# Designing a minibinder for a Tremellales A/B barrel protein

Our target was a stress-response A/B barrel domain-containing protein from Tremellales.

Target sequence: MTIYHVVSFSTADATSLAEITKGLRALKTTCVKPDGKPYIKSLHGGSQTSKEGRDHGMQVAFILEFENDEDLQYYLFTDEVHDQFKTKAGKEYQATGVVVLDFEDGVYPS

Starting binder: NSEAEEAFVRMFKRNKRRVVRRAARTPEGRRLGRSRPLKAKIKRAVREALAANAEVFAGLSQARIEMYIEIMLFA

The two are predicted to dock like this:
């Protein structure tokens, strides 16, 4: 069952924002299973442009699509490429905020 | 403090790998690969290591530590 991983960031300056954006966008092709095959089905994102005052300071947002929960778990806990990105996001880019939502497509509160 | 940040990253990755590897050794542990319980275990291990080594990490504010944890677990 399809899983969506929604993540957004805020950073201290425009250079840091560009670097975290570039790093995350690269994951679509650089995150692979041990057999060398990419497993992120889609990656969409963009600059936050809402003017309604509800963005909570977030500056860029992404939606990643995984075929199933196993692939999301691999991304979160096993993929070393993603792990290196997270290290850079905290250390080099000094992200100042992160918002994450995960949901299974078609599954709603009862 | 660059030295404290490097130490934090090494400590975080070591504890994450240990927790994930232990969970993967049993069928029940592999089911704990669902993100919330596994993240809670990693977070607890990291916080225990911070408390046990407080002098090493004294150069990092609590806010910085919490943001690091959020990024490294959830992003």
């Amino acid at each position: 069952m399809t899983i969506y991983h929604v993540v957004s960031f805020s950073t201290a300056d425009a250079t840091s924002l560009a670097e975290i954006t570039k790093g995350l966008r690269a994951l679509k092709t650089t995150c692979v299973k041990p057999d060398g095959k990419p497993y992120i089905k889609s990656l969409h994102g963009g600059s936050q442009t809402s003017k309604e005052g509800r963005d909570h300071g977030m500056q860029v947002a992404f939606i990643l699509e995984f075929e199933n929960d196993e692939d999301l778990q691999y991304y979160l806990f096993t993929d070393e490429v993603h792990d290196q990105f997270k290290t850079k996001a905290g250390k080099e880019y000094q992200a100042t905020g992160v918002v994450v939502l995960d949901f299974e497509d078609g599954v709603y509160p009862s | 403090n660059s030295e404290a940040e490097e130490a934090f990253v090494r400590m975080f990755k070591r504890n994450k790998r240990r927790v994930v590897r232990r969970a993967a050794r049993t069928p029940e542990g592999r089911r704990l690969g669902r993100s919330r319980p596994l993240k809670a275990k990693i977070k607890r291990a990291v916080r225990e290591a911070l408390a046990a080594n407080a002098e090493v990490f004294a150069g990092l504010s609590q806010a910085r530590i919490e943001m690091y944890i959020e990024i490294m677990l959830f992003a």

All structures here were computed, and every verdict on binding comes from a predicted interface rather than a measurement.

## 1. The first residue and helices 3 and 4

The first mutant, N1S/P37E/M67L, scored above the starting binder and became the template. Binder positions 1 and 37 made no lasting target contact. The binder's Leu67, like the methionine before it, lay against target strand residues Thr96 and Gly97. A less flexible hydrophobic side chain may suit that spot, but these contacts do not explain the gain.

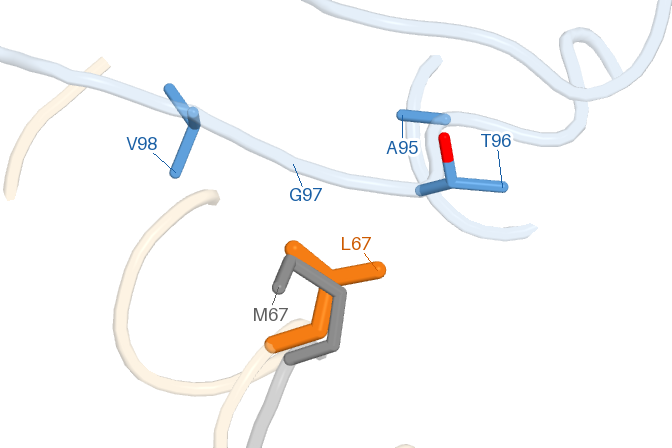
M67L beside target Ala95, Thr96, Gly97 and Val98, with the old side chain gray, the new one orange and target residues blue. Each close-up shows one of several predicted models, with close polar atoms joined by dashes; the text follows the consensus of the predictions, so the two can differ.

## 2. Along helix 4

L67R/F74Y scored level with the template, which we kept. The binder's Arg67 touched target Thr96 but not Gly97, and its Tyr74 shifted from target Val100 to Val98. Binder Ile71 gained neighbours while Arg64 lost its hydrogen bonds, so gains and losses may have cancelled.

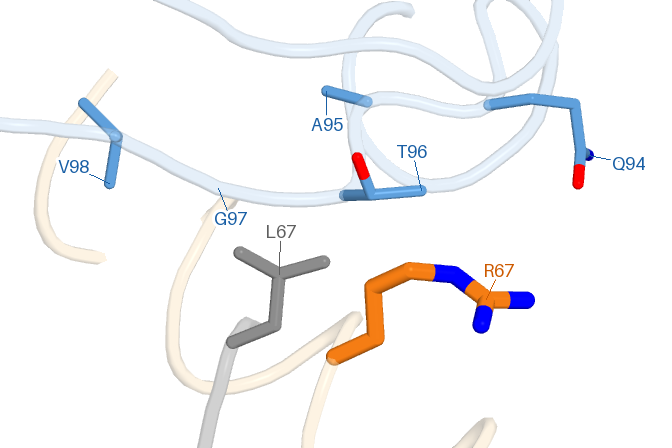
L67R near target Thr96 and Gly97.

## 3. Helices 1 and 2

With N15A/G33F/R34S, the score was again about the same, and the template stayed. Binder position 15 remained out of contact, while the new Phe33 and Ser34 only grazed target Gln73.

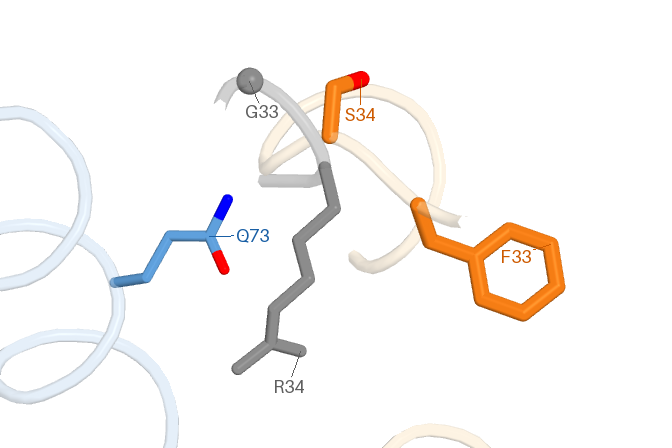
G33F/R34S near target Gln73, with the old binder overlaid on the new pose.

## 4. Three separate helices

E6D/G33F/F74Y scored above the template and replaced it. The binder's shorter Asp6 kept the salt bridge to target Lys91, and its Tyr74 stayed on Val100. This time binder Phe33 settled against target Gln73, adding a backbone hydrogen bond, while binder Arg34 paired with target Asp69. Both aromatic changes had appeared earlier without a gain, so the combination may have mattered.

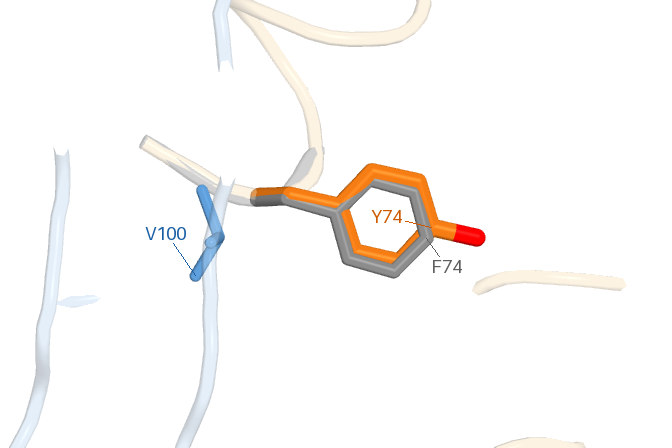
F74Y beside target Val100.

## 5. Position 72 in helix 4

M72D, a single change, scored above the template and was carried forward. The binder's methionine had offered target Lys86 only a backbone hydrogen bond. Aspartate kept that and added a salt bridge, which probably outweighed having the target's negative Asp83 nearby.

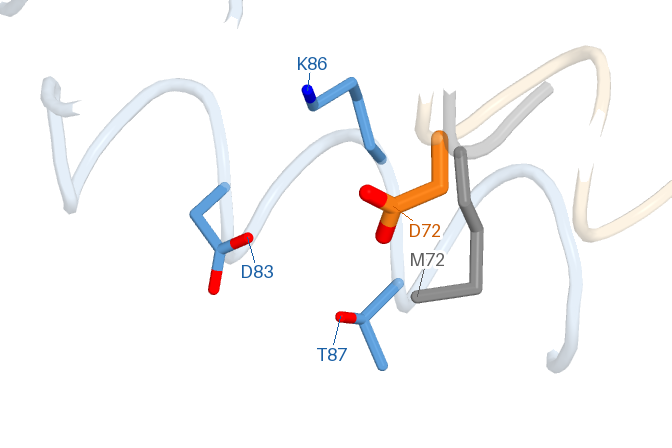
M72D among target Asp83, Lys86 and Thr87.

## 6. Positions 33, 67 and 75

F33M/L67I/A75D scored far below the template. The binder's Met33 merely brushed target Gln73 and Phe77, where phenylalanine had packed, and its Ile67 traded target Gly97 for Ala95. At the binder's tip, Asp75 reached target Lys86 but also brought a charge against Phe9. Burying a carboxylate is costly, though any of the three changes could have contributed.

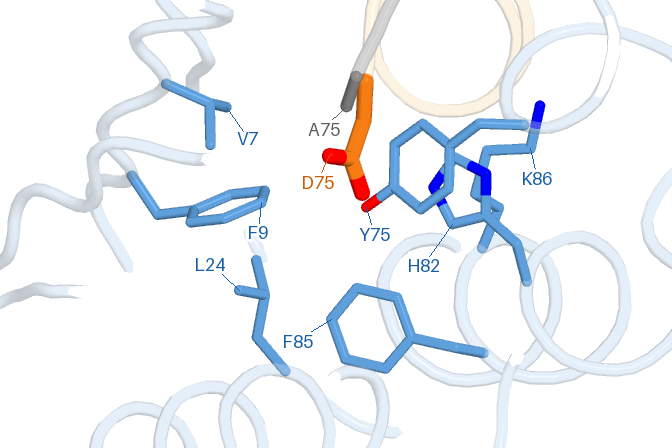
A75D near target Val7, Phe9 and Lys86.

## 7. Helix 4 and the tip

Y68L/A75V came in above the template and took its place. The binder's Leu68 covered target Gly90, as tyrosine had. Its Val75 kept the backbone hydrogen bond to target His5 and extended alanine's contact with Phe9 to Val7 and Val98. Filling this hydrophobic pocket plausibly helped, although the changes were not tested separately.

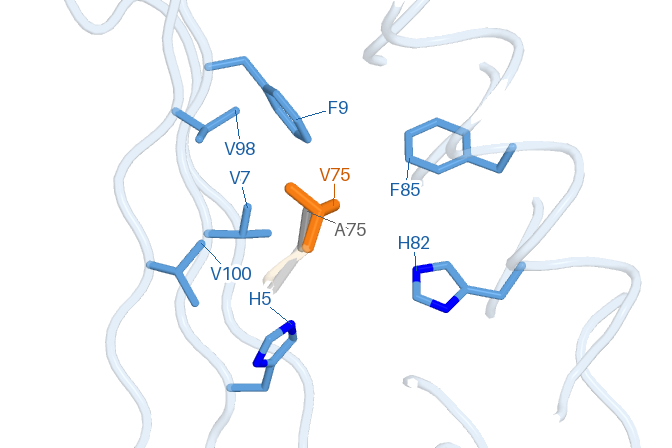
A75V among target His5, Val7, Phe9 and Val98.

## 8. Two loops and the tip

S35T/V56E/V75A fell far below the template. Binder loop positions 35 and 56 had no stable target contact before or after, while the return to Ala75 gave up target Val7 and Val98. A less well filled pocket was the visible cost, but the loop changes might also have disturbed the binder's fold.

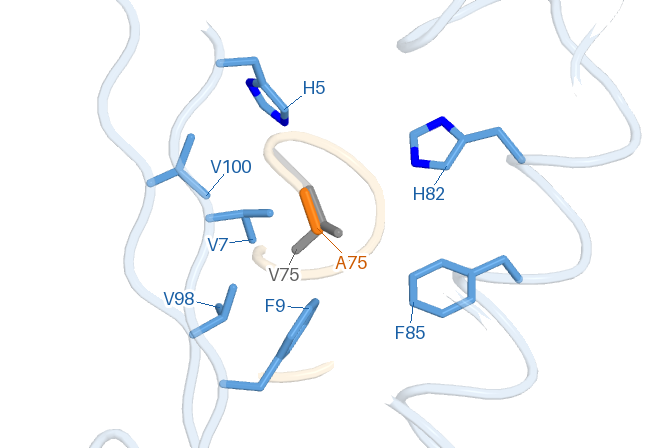
V75A among target Val7, Phe9 and Val98.

## 9. Position 72 again

On its own, D72L scored below the template. The binder's leucine rested against target Lys86 and kept the backbone hydrogen bond, but could not form the salt bridge. Aspartate had now beaten both methionine and leucine, suggesting that charge mattered more here than hydrophobic contact.

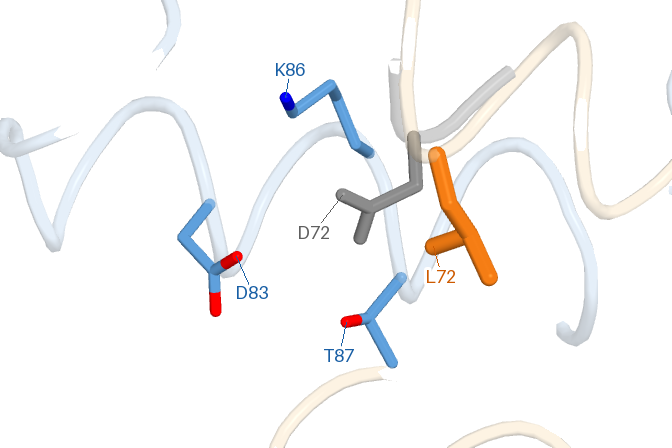
D72L beside target Asp83, Lys86 and Thr87.

## 10. Positions 39 and 72

For K39Y/D72L, the score was far below the template's. The salt bridge to target Lys86 vanished again, as did one between binder Arg17 and target Asp83. In helix 3, the binder's Tyr39 touched target Phe77, just as lysine had. The drop exceeded that for D72L alone, suggesting that tyrosine added a cost.

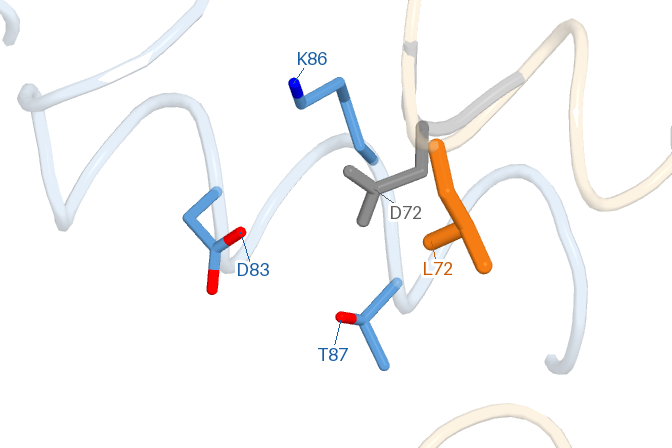
D72L in this double mutant, with target Asp83, Lys86 and Thr87.

## 11. Along helix 1

D6N/K13E/V20T also scored far below the template. The binder's Asn6 reduced the salt bridge with target Lys91 to a hydrogen bond, and its polar Thr20 scarcely reached Phe77. Binder Glu13 still bonded to target Thr87, but faced Asp83 with a like charge where lysine had made a salt bridge. Each change plausibly weakened the predicted binding.

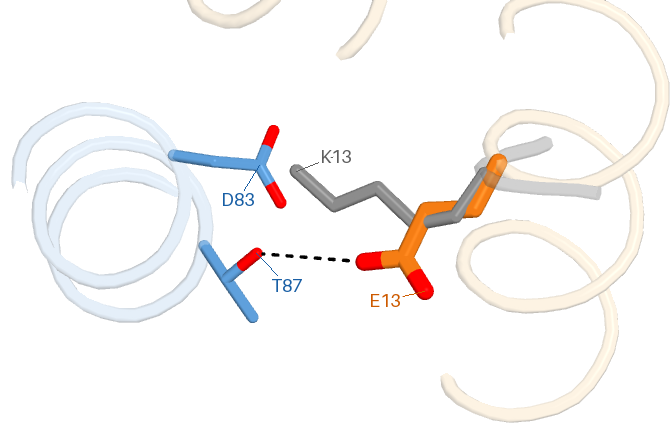
K13E facing target Asp83 and Thr87.

## 12. Positions 39 and 75

K39Y/V75A landed below the template. The binder's Tyr39 stayed against target Phe77. Its Ala75 gained a backbone hydrogen bond to target His82 but again lost Val7 and Val98. That fitted a preference for valine, although the tyrosine could share the blame.

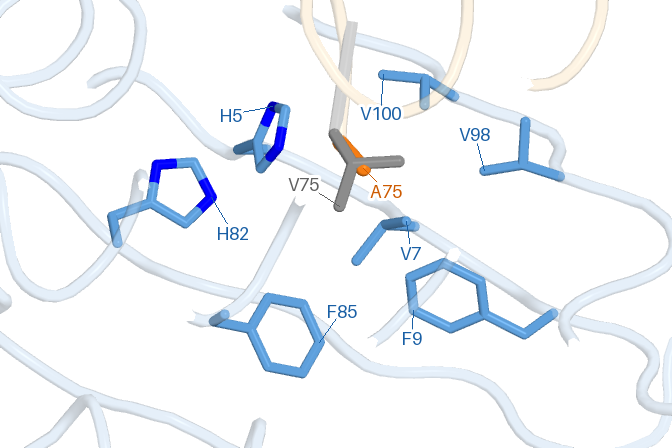
V75A with target Val7, Phe9, His82 and Val98.

## 13. Positions 13 and 33

The K13Y/F33S mutant scored below the template. The binder's Tyr13 still leaned on target Asp83, but without lysine's salt bridge or its hydrogen bond to Thr87. The small, polar Ser33 of the binder lost target Gln73 and Phe77 altogether. Either loss could account for the result.

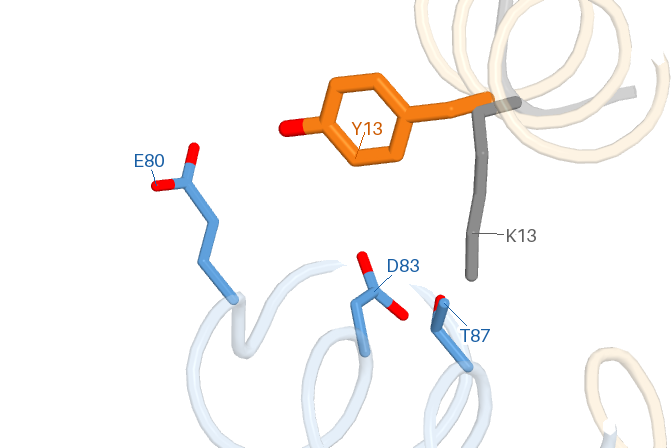
K13Y near target Glu80, Asp83 and Thr87.

## 14. Helices 3 and 4

K39Y/A40R/E70A ended up below the template. The binder's Tyr39 met target Phe77, position 40 stayed out of contact, and position 70 only skimmed Val98 with either side chain. However, binder Lys16 and Phe33 both left target Phe77, perhaps crowded out by the tyrosine.

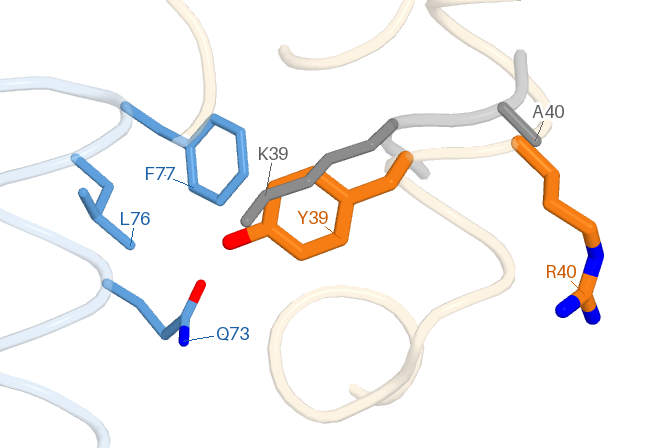
K39Y/A40R near target Gln73, Leu76 and Phe77.

## 15. Positions 34, 39 and 75

R34S/K39Y/V75A scored below the template too. The binder's Ser34 hardly reached target Asp69, which arginine had lain against. Binder Tyr39 remained on target Phe77, and Ala75 again missed Val7 and Val98. The outcome resembled that of K39Y/V75A, so shortening position 34 seemed to add little harm.

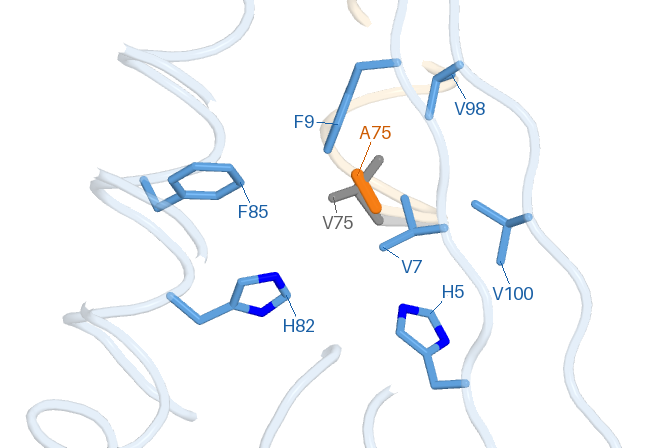
V75A beside target His5, Val7, Phe9 and Val98.

## 16. Helices 1 and 3

With E5T/K39Y/R44Q, the score fell below the template's. The binder's Thr5 sat closer to target Lys91 than glutamate had, and position 44 made no regular contact. Binder Tyr39 kept target Phe77, but Arg17 lost its salt bridge to Asp83. Binder Arg34 gained contacts, so the cause of the drop was unclear.

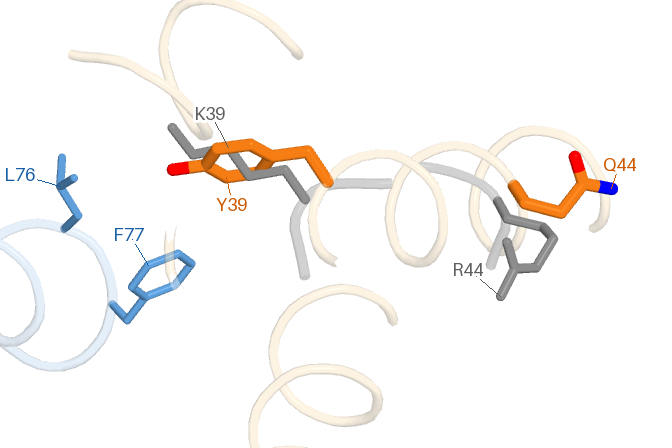
K39Y/R44Q near target Leu76 and Phe77.

## 17. Back to helix 4

R64T/I71Y/Y74N scored far below the template. The binder's Thr64 lost arginine's hydrogen bond to the target Gly90 backbone. Binder Tyr71 added target Phe9 and Val98 to isoleucine's Lys86 and Ala89, while Asn74 kept Val100 and gained a backbone bond to His5. The larger ring may have shifted the binder, since its Lys16 and Phe33 left target Phe77.

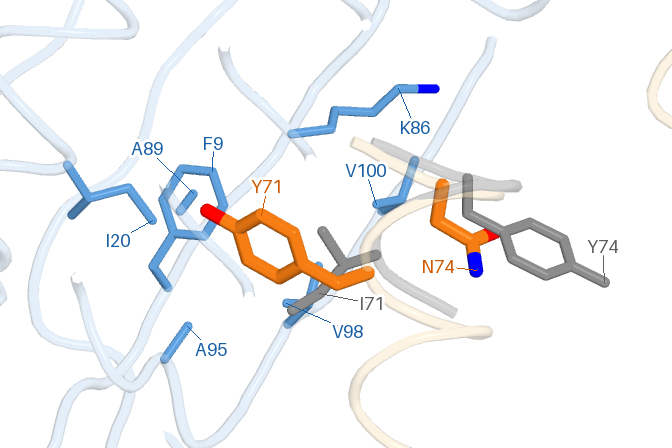
I71Y/Y74N among target Phe9, Lys86, Ala89, Val98 and Val100.

## 18. Positions 16, 33 and 38

K16E/F33L/L38N came in below the template. The binder's Glu16 turned a salt bridge with target Asp83 into likely repulsion and lost Leu76 and Phe77. Binder Asn38 also left target Phe77, whereas Leu33 preserved phenylalanine's contacts, making it the least likely culprit.

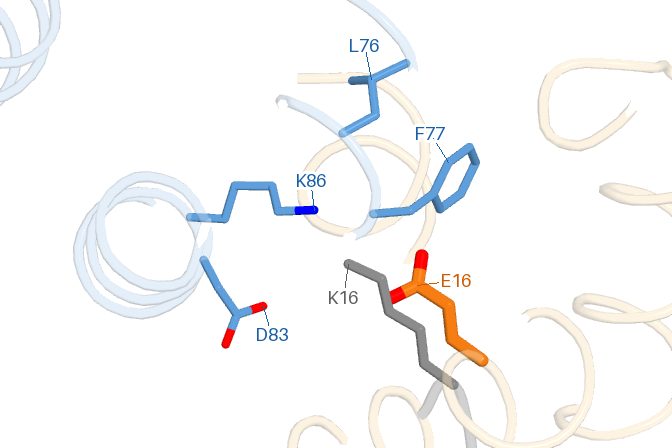
K16E among target Leu76, Phe77, Asp83 and Lys86.

## What this target wants

The best design was mutant 7, which carried N1S/E6D/G33F/P37E/M67L/Y68L/M72D/F74Y/A75V. It scored far above the starting binder, with a confidently predicted interface.

Final binder: SSEAEDAFVRMFKRNKRRVVRRAARTPEGRRLFRSRELKAKIKRAVREALAANAEVFAGLSQARIELLIEIDLYV

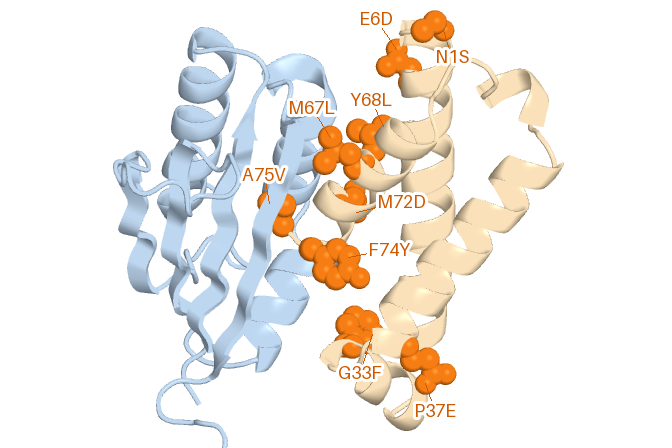
The final complex, with the target pale blue, the binder pale orange and side chains that differ from the start as orange spheres.

The predictions favored complementary charges along the target's helical face. Binder Lys13, Lys16 and Arg17 surrounded target Asp83, while binder Asp6 and Asp72 paired with target Lys91 and Lys86. Only at position 72 was that preference tested in isolation.

They also favored nonpolar cover for target Phe77, supplied by binder Val20, Phe33, Leu38 and the long chain of Lys39. At the other end, a small hydrophobic valine at binder position 75 suited the target's Val7, Phe9 and Val98 pocket. Binder Leu67, Leu68, Ile71 and Tyr74 packed nearby, with Arg64 bonding to the target backbone.

The predictions argued against acids at binder positions 13, 16 and 75, losing the acid at 72, and small polar residues around target Phe77. Every mutant with tyrosine at binder position 39 also scored below its template, although that change was never tried alone.